Designing a minibinder against trafficking protein particle complex subunit 6B

A glycine at the tip of a helix marks one end of this site on fungal trafficking protein particle complex subunit 6B, offering bare backbone to a binder. Beside it runs a hydrophobic strip edged with charged residues. All structures and outcomes here are computed predictions, and none comes from an assay.

Target sequence: MNFAKQIAMAETAQQRFVCDSAMDFLLMETVSLMQEGFDSIEEERDAAYLRMEQLGHRVGMGLAERATRDRPRFADNLEIVKFICKDFWLPLFNKQIDNLKTNHRGVYVLTDSSFKWFSRMSADVAAETPQLALVHSAFPCGLIRGALSSLGVSSSVVAEVAAVPQCTFQIKFR

Starting binder: MSEHFERLQKAIFILFEIREEEDDAEEFIEDMEMYREIFEFLRESIRSRSNYSEEQKEEKEEYFDGIIEEVDRRIERRSQ

The predicted pose of the binder on its target:
Amino acid sequence: MNFAKQIAMAETAQQRFVCDSAMDFLLMETVSLMQEGFDSIEEERDAAYLRMEQLGHRVGMGLAERATRDRPRFADNLEIVKFICKDFWLPLFNKQIDNLKTNHRGVYVLTDSSFKWFSRMSADVAAETPQLALVHSAFPCGLIRGALSSLGVSSSVVAEVAAVPQCTFQIKFR
Amino acid sequence: MSEHFERLQKAIFILFEIREEEDDAEEFIEDMEMYREIFEFLRESIRSRSNYSEEQKEEKEEYFDGIIEEVDRRIERRSQ
């Protein structure tokens, strides 16, 4: 496959995004590498998830800081989550979160119906298994937690993958 | 050398090639600083691999050290 040509074609019709096709390729290969070098499937999976979430946290903190350095503080937690759903998500995944639900008591559920990395993985066939998809969801979980940390909010974030390519993120504010 | 590591090296090379075309120095530097975080994280992760030999760990660490130095050189050139 001519990867360089594919990347160039993907970029000719768009504004510059934080996470373009070249960055997507890097992150996907990073997931593959994080699974390498362990003796058991359980150890491999657990280590990859933890590492990718931690990487997401570091990157998310930096991205949110950049995206918010020139704006006033958010009025409330809902506005912070709306920022995540739109202004934070769009440069990374070339789309917004499709559905936002909340219990109005600190729990928010974000749904991406066609998560970019799951869609790109369809050619790899193995992406049909939800357990494998969860490792790839670790990075965006980390991104969200890191962004919230940058904005002064402690949180926990978990992903649920009932059916690829849909990915659902549950955010609990602390 | 694993096939995954070789593909990652290619991904990094392509990333540098594409980003060098960015004319806005501030955006270039911000992007390169984000990549630096990713490469530092990748370097830090190497020694936890139970199946890597000491030689493999050293080789991969040296690679990422070189990549991080290249990031720093590119940031410096665009800073002045």

The binder's first helix lies along target Ala22 to Leu33, its second crosses target Leu55 and Val59, and the following loop meets target Gly37. Each mutant carries substitutions in the binder and is compared with the incumbent, the best design so far, which stays unless beaten.

1. What do F5L and E22A do? They are predicted to be damaging. Leu5 touches target Leu33 as Phe5 did, and loop position 22 has no steady partner either way. Binder Ala11 loses target Phe25 while Ile12 gains target Leu26, an exchange that does not clearly explain the decline.

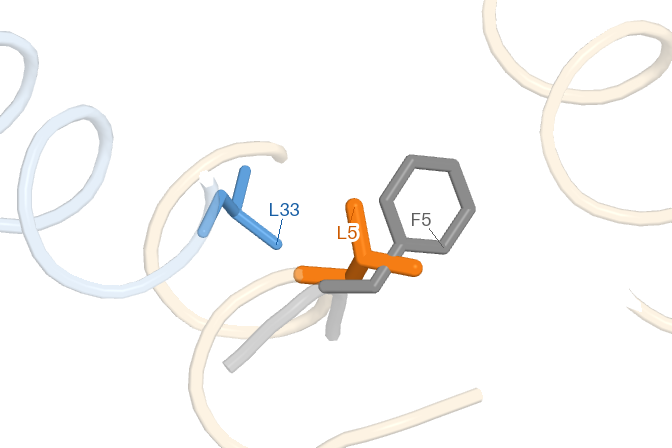
F5L beside target Leu33, with the old side chain gray, the new one orange and target residues blue. Each close-up shows one of several predicted models, with close polar atoms joined by dashes; only those that persist from model to model count as bonds in the text.

2. How do M34W and E37Q fare? The pair is predicted to be deleterious. In the second helix, Trp34 keeps the methionine's contacts with target Val59 and Leu63 and adds Met23 and Leu92, while Gln37 only grazes the target. However, binder Ile38 loses target Leu55, and Glu30 its salt bridge to target Arg69. The bulky ring may displace its neighbors.

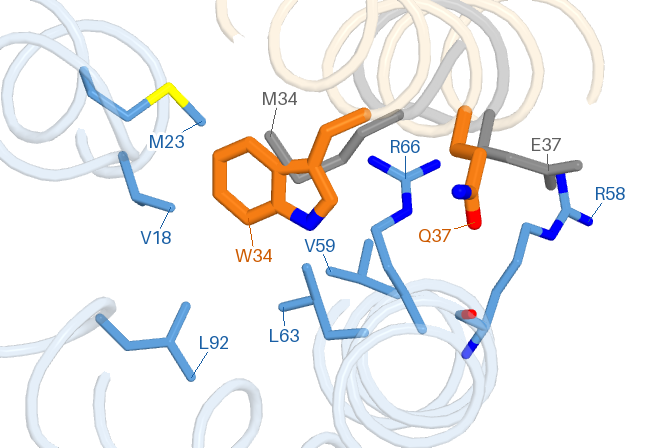
M34W and E37Q near target Met23, Arg58, Val59 and Leu63.

3. What follows from E21A and Y52I? The predicted effect is damaging. Position 21 has no steady contact, but Tyr52 hydrogen-bonds to target Glu36 and rests against Gly37. Isoleucine cannot form that side-chain bond and loses both contacts. The binder shifts, with His4 leaving target Ser32, so the tyrosine may help hold it in register.

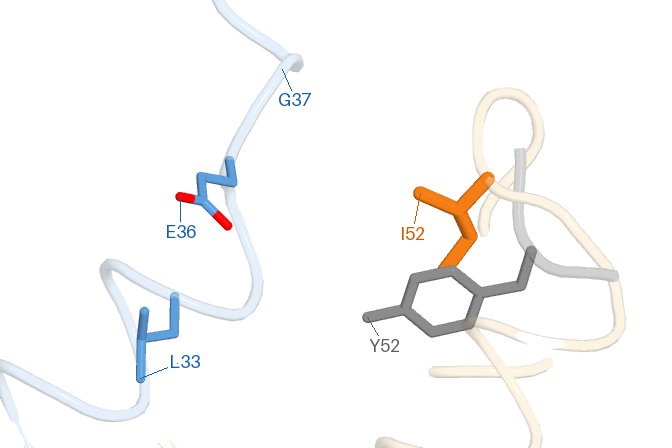
Y52I with target Leu33, Glu36 and Gly37.

4. And R7I with E22R? These are predicted to be severely deleterious, leaving no reliable placement for the binder. Isoleucine cannot reproduce the salt bridge from Arg7 to target Glu29, and the charge reverses at position 22, previously without a steady partner. Either could contribute.

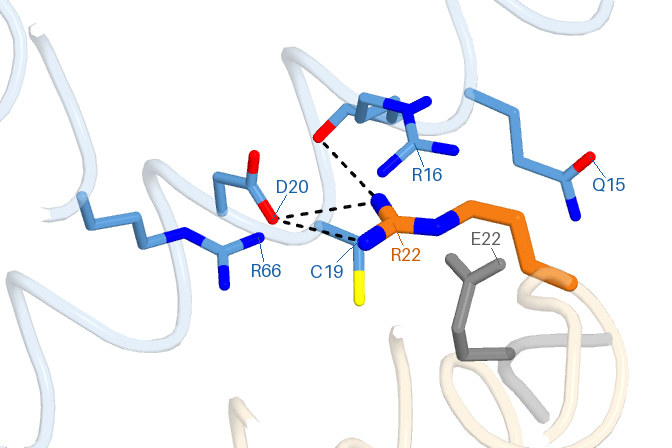
E22R near target Arg16, Asp20 and Arg66.

5. What happens with F5L and S50N? The combination is predicted to be neutral, and the incumbent stays. Leu5 leaves target Leu33, and Asn50 loses the serine's hydrogen bonds to the backbone of target Gly37. New links to target Glu36, from binder Asn51 and Lys60, may compensate.

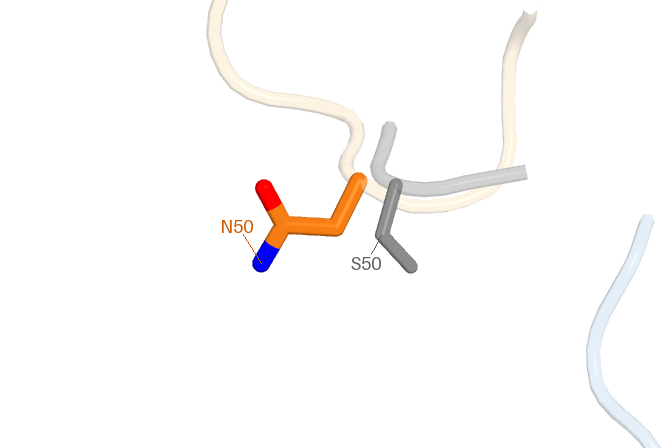
S50N, with the old binder laid onto the new pose and no target residue close enough to draw.

6. What is the effect of E33D and I38R? It is predicted to be very damaging, and the docking becomes uncertain. Binder Glu33 has no steady partner, whereas Ile38 nestles against target Leu55 and Val59. Forcing a charge into that oily patch is the likelier cause.

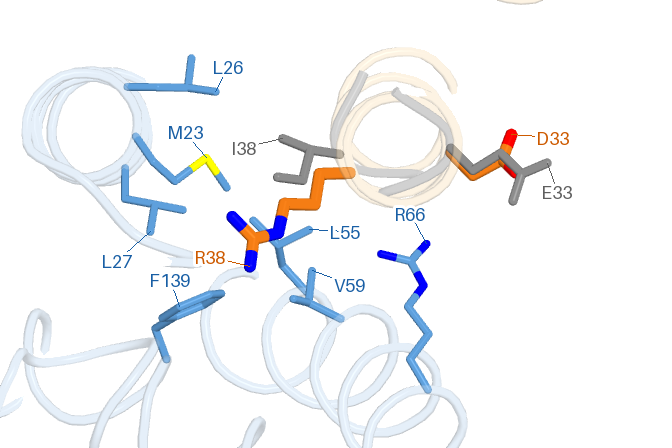
I38R and E33D laid onto the earlier pose, near target Leu26, Leu55, Val59 and Arg66.

7. How does a mutant with R7Y, Y35V, S50D and Y52S compare? The set is predicted to be strongly deleterious, with no dependable binding arrangement. It replaces the binder's partners for target Glu29, Met23, Gly37 and Glu36, respectively. With both helices and the loop altered, blame cannot be assigned.

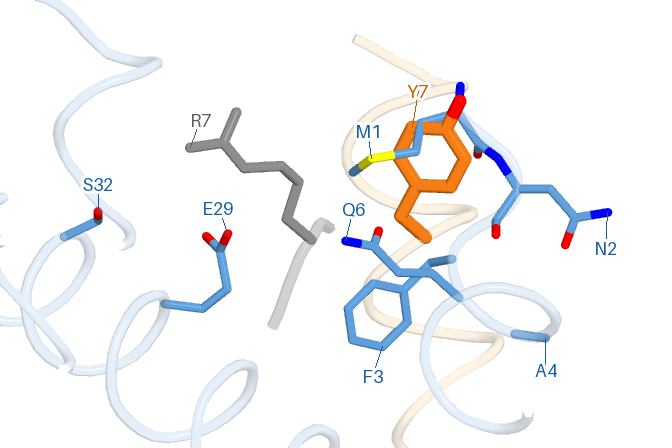
R7Y laid onto the earlier pose, near target Phe3, Glu29 and Ser32.

8. What about F5L with F41L? Together they are predicted to be damaging. Leu5 retains target Leu33. Binder Phe41 spans target Met34, Arg51, Gln54, Leu55 and Arg58, but leucine reaches only Leu55 and Arg58, and binder Glu44 loses its salt bridge to the latter. A broad ring probably covers this surface better.

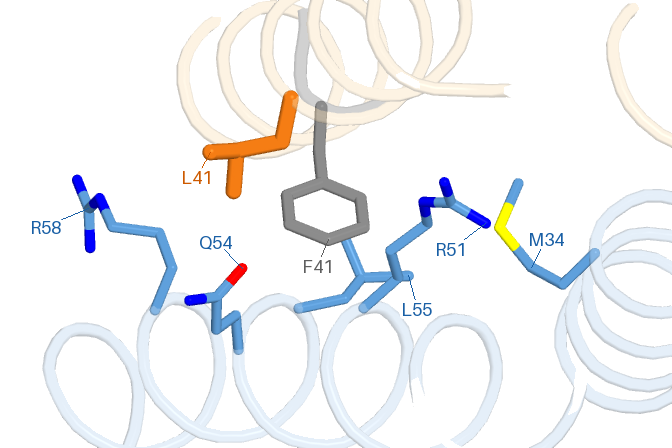
F41L with target Met34, Arg51, Gln54, Leu55 and Arg58.

9. Where do L8M, A11W, D31S and N51Q lead? The result is predicted to be deleterious. Met8 adds target Leu26, but Trp11 reaches only the alanine's existing partners, target Phe25 and Leu26. Ser31 gives up a faint contact with target Arg66, and Gln51 trades a backbone hydrogen bond with target Gly37 for one with Glu36. No single cause stands out.

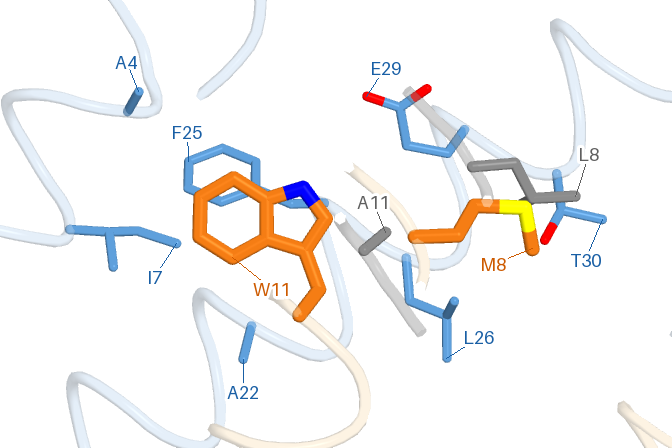
A11W and L8M beside target Phe25, Leu26 and Glu29.

10. How do I14E, F41V, N51D and V71I perform? They are predicted to be damaging. Val41 touches only target Arg58 and Val59, Asp51 loses the backbone bond to target Gly37, and Glu14 no longer brushes target Phe25. Position 71 has no steady partner. The binder shifts, plausibly because both the ring and the loop's grip are lost.

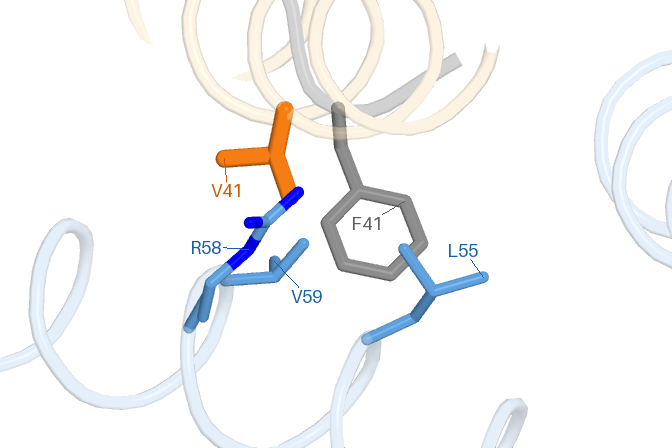
F41V with target Leu55, Arg58 and Val59, the old binder laid onto the new pose.

11. What comes of L8K and F39Y? The substitutions are predicted to be deleterious. Lys8 turns the leucine's contact with target Glu29 into a salt bridge, and Tyr39 sits more firmly against target Leu26. Yet the binder moves, and its His4 and Phe5 leave target Ser32 and Leu33. The new charge pair may cost more than it supplies.

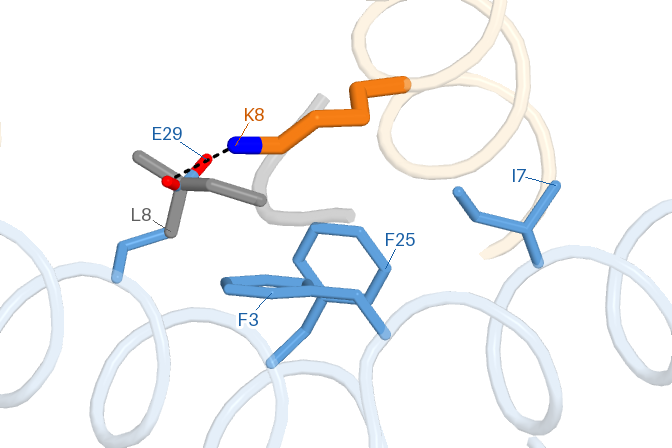
L8K with target Phe3, Phe25 and Glu29, the old binder laid onto the new pose.

12. What do I18T, L42K, R49K and Y52I bring? This mutant is predicted to be severely damaging, and no trustworthy complex emerges. Position 18 only skims the target, but lysine puts a charge where Leu42 meets target Met34. The loop also loses Arg49 and Tyr52, which hydrogen-bond around target Glu36. These effects cannot be separated.

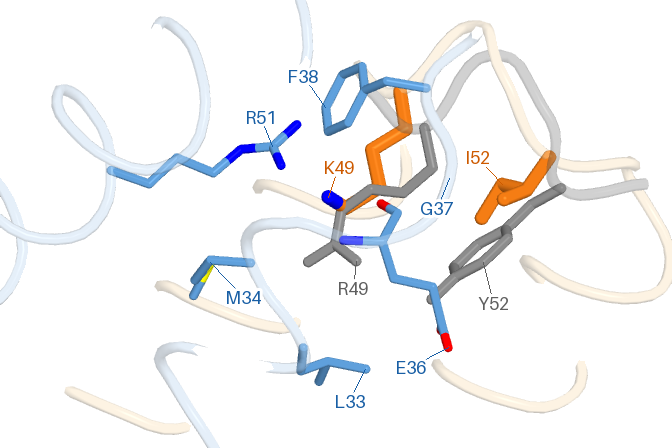
R49K and Y52I laid onto the earlier pose, near target Leu33, Glu36, Gly37 and Arg51.

13. What happens with I18V and E30D? The pair is predicted to be beneficial and joins the incumbent. Where isoleucine only grazes the target, Val18 settles against target Ala4, Ile7 and Ala22. Asp30 keeps the salt bridge to target Arg69 and adds one to Arg66. Shorter side chains may fit better, though neither is tested alone.

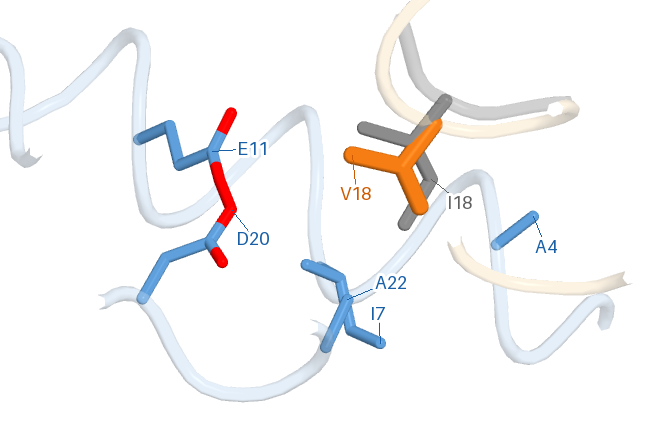
I18V with target Ala4, Ile7 and Ala22.

14. How do R7A and F41Y fare? They are predicted to be highly deleterious, and the binder's position becomes unreliable. Alanine removes the long side chain lying against target Glu29, while tyrosine adds a hydroxyl to the ring beside target Met34 and Leu55. Every Arg7 replacement so far fares very badly, which suggests that it matters, but each has accompanying substitutions.

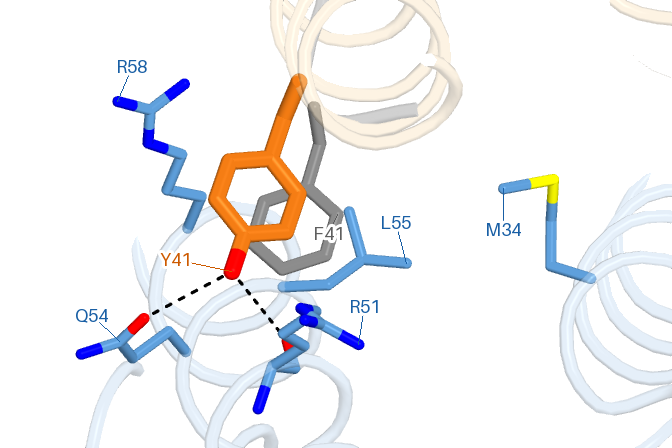
F41Y with target Met34, Arg51, Gln54, Leu55 and Arg58.

15. What about H4A with E37T? Both are carried forward, since the combination is predicted to be advantageous. Binder Ala4 keeps target Ser32 but releases Glu36, and Thr37 rests against target Arg58, which the glutamate hardly reaches. Binder Phe39 gains target Leu26, although salt bridges to target Asp20 and Arg66 lapse. Smaller residues may let the helices seat more snugly.

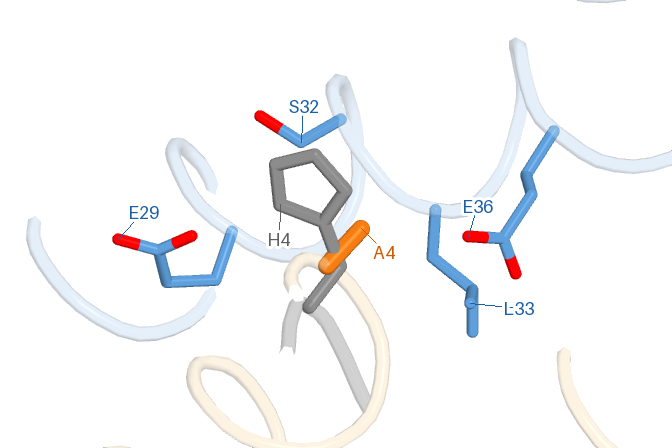
H4A near target Ser32, Leu33 and Glu36.

16. What is the effect of L8F and R49L? It is predicted to be damaging. Phe8 spreads from target Glu29 onto Leu26, Thr30 and Leu33. Leu49 removes a positive charge near target Arg51, but forfeits the arginine's hydrogen bonds to the backbone of target Leu33 and Glu36 and touches only Arg51. Binder Phe41 also loses target Met34, so these losses may outweigh the added coverage.

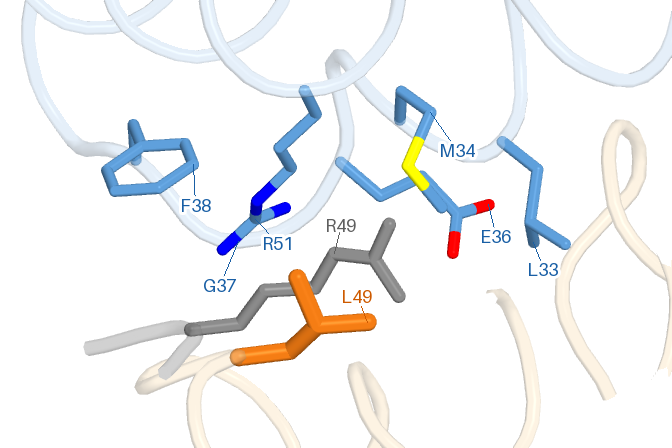
R49L with target Leu33, Glu36, Gly37 and Arg51.

17. Where do D23E, S48E, R49M and E58K lead? The set is predicted to be beneficial and forms the new incumbent. Glu48 replaces the serine's hydrogen bond to target Arg51 with a salt bridge. Met49 also gives up the arginine's backbone bonds but, unlike leucine, lies against target Leu33, Met34 and Gly37. Binder positions 23 and 58 have no steady partners. Better charge matching and a flexible hydrophobic chain plausibly share the credit.

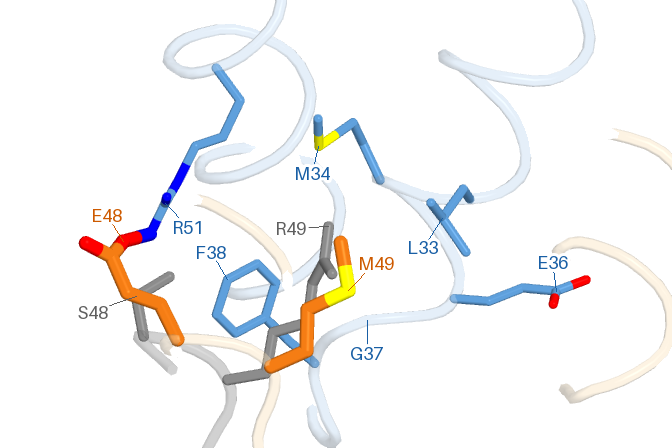
R49M and S48E with target Leu33, Met34, Gly37 and Arg51.

The best design combines I18V, E30D, H4A, E37T, D23E, S48E, R49M and E58K. It is predicted to be far better than the start, with a confidently modelled interface.

Final binder: MSEAFERLQKAIFILFEVREEEEDAEEFIDDMEMYRTIFEFLRESIREMSNYSEEQKKEKEEYFDGIIEEVDRRIERRSQ

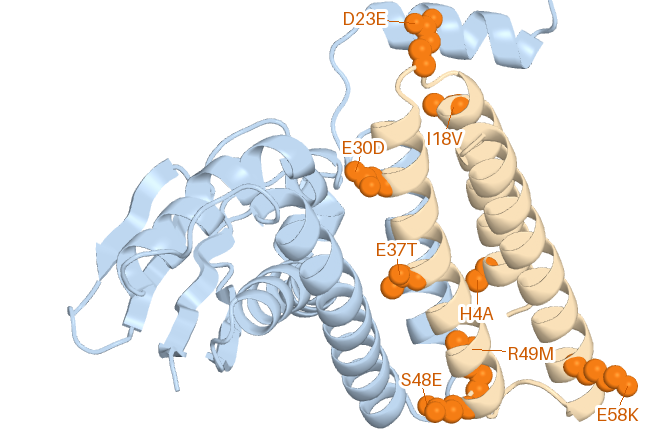
The final complex, with the target pale blue, the binder pale orange and side chains that differ from the start as orange spheres.

What does this target want? With the caution that every substitution comes in a group, the predictions favor a hydrophobic center: binder Phe41 across target Met34 and Leu55, Ile38 against target Leu55 and Val59, and a methionine at binder position 34. On the first helix they favor Leu8 and Arg7 at target Glu29, with the arginine supplying a salt bridge. Acids at binder positions 30, 44 and 48 suit target Arg66, Arg58 and Arg51, and compact residues suit positions 4, 18 and 37. In the loop, they favor Met49, with Ser50 and Asn51 hydrogen-bonding to the target backbone at Gly37 and Glu36, and Tyr52 retained. They disfavor charges at binder positions 8, 38 and 42, tryptophan at 11 or 34, and replacing Arg7 or Phe41.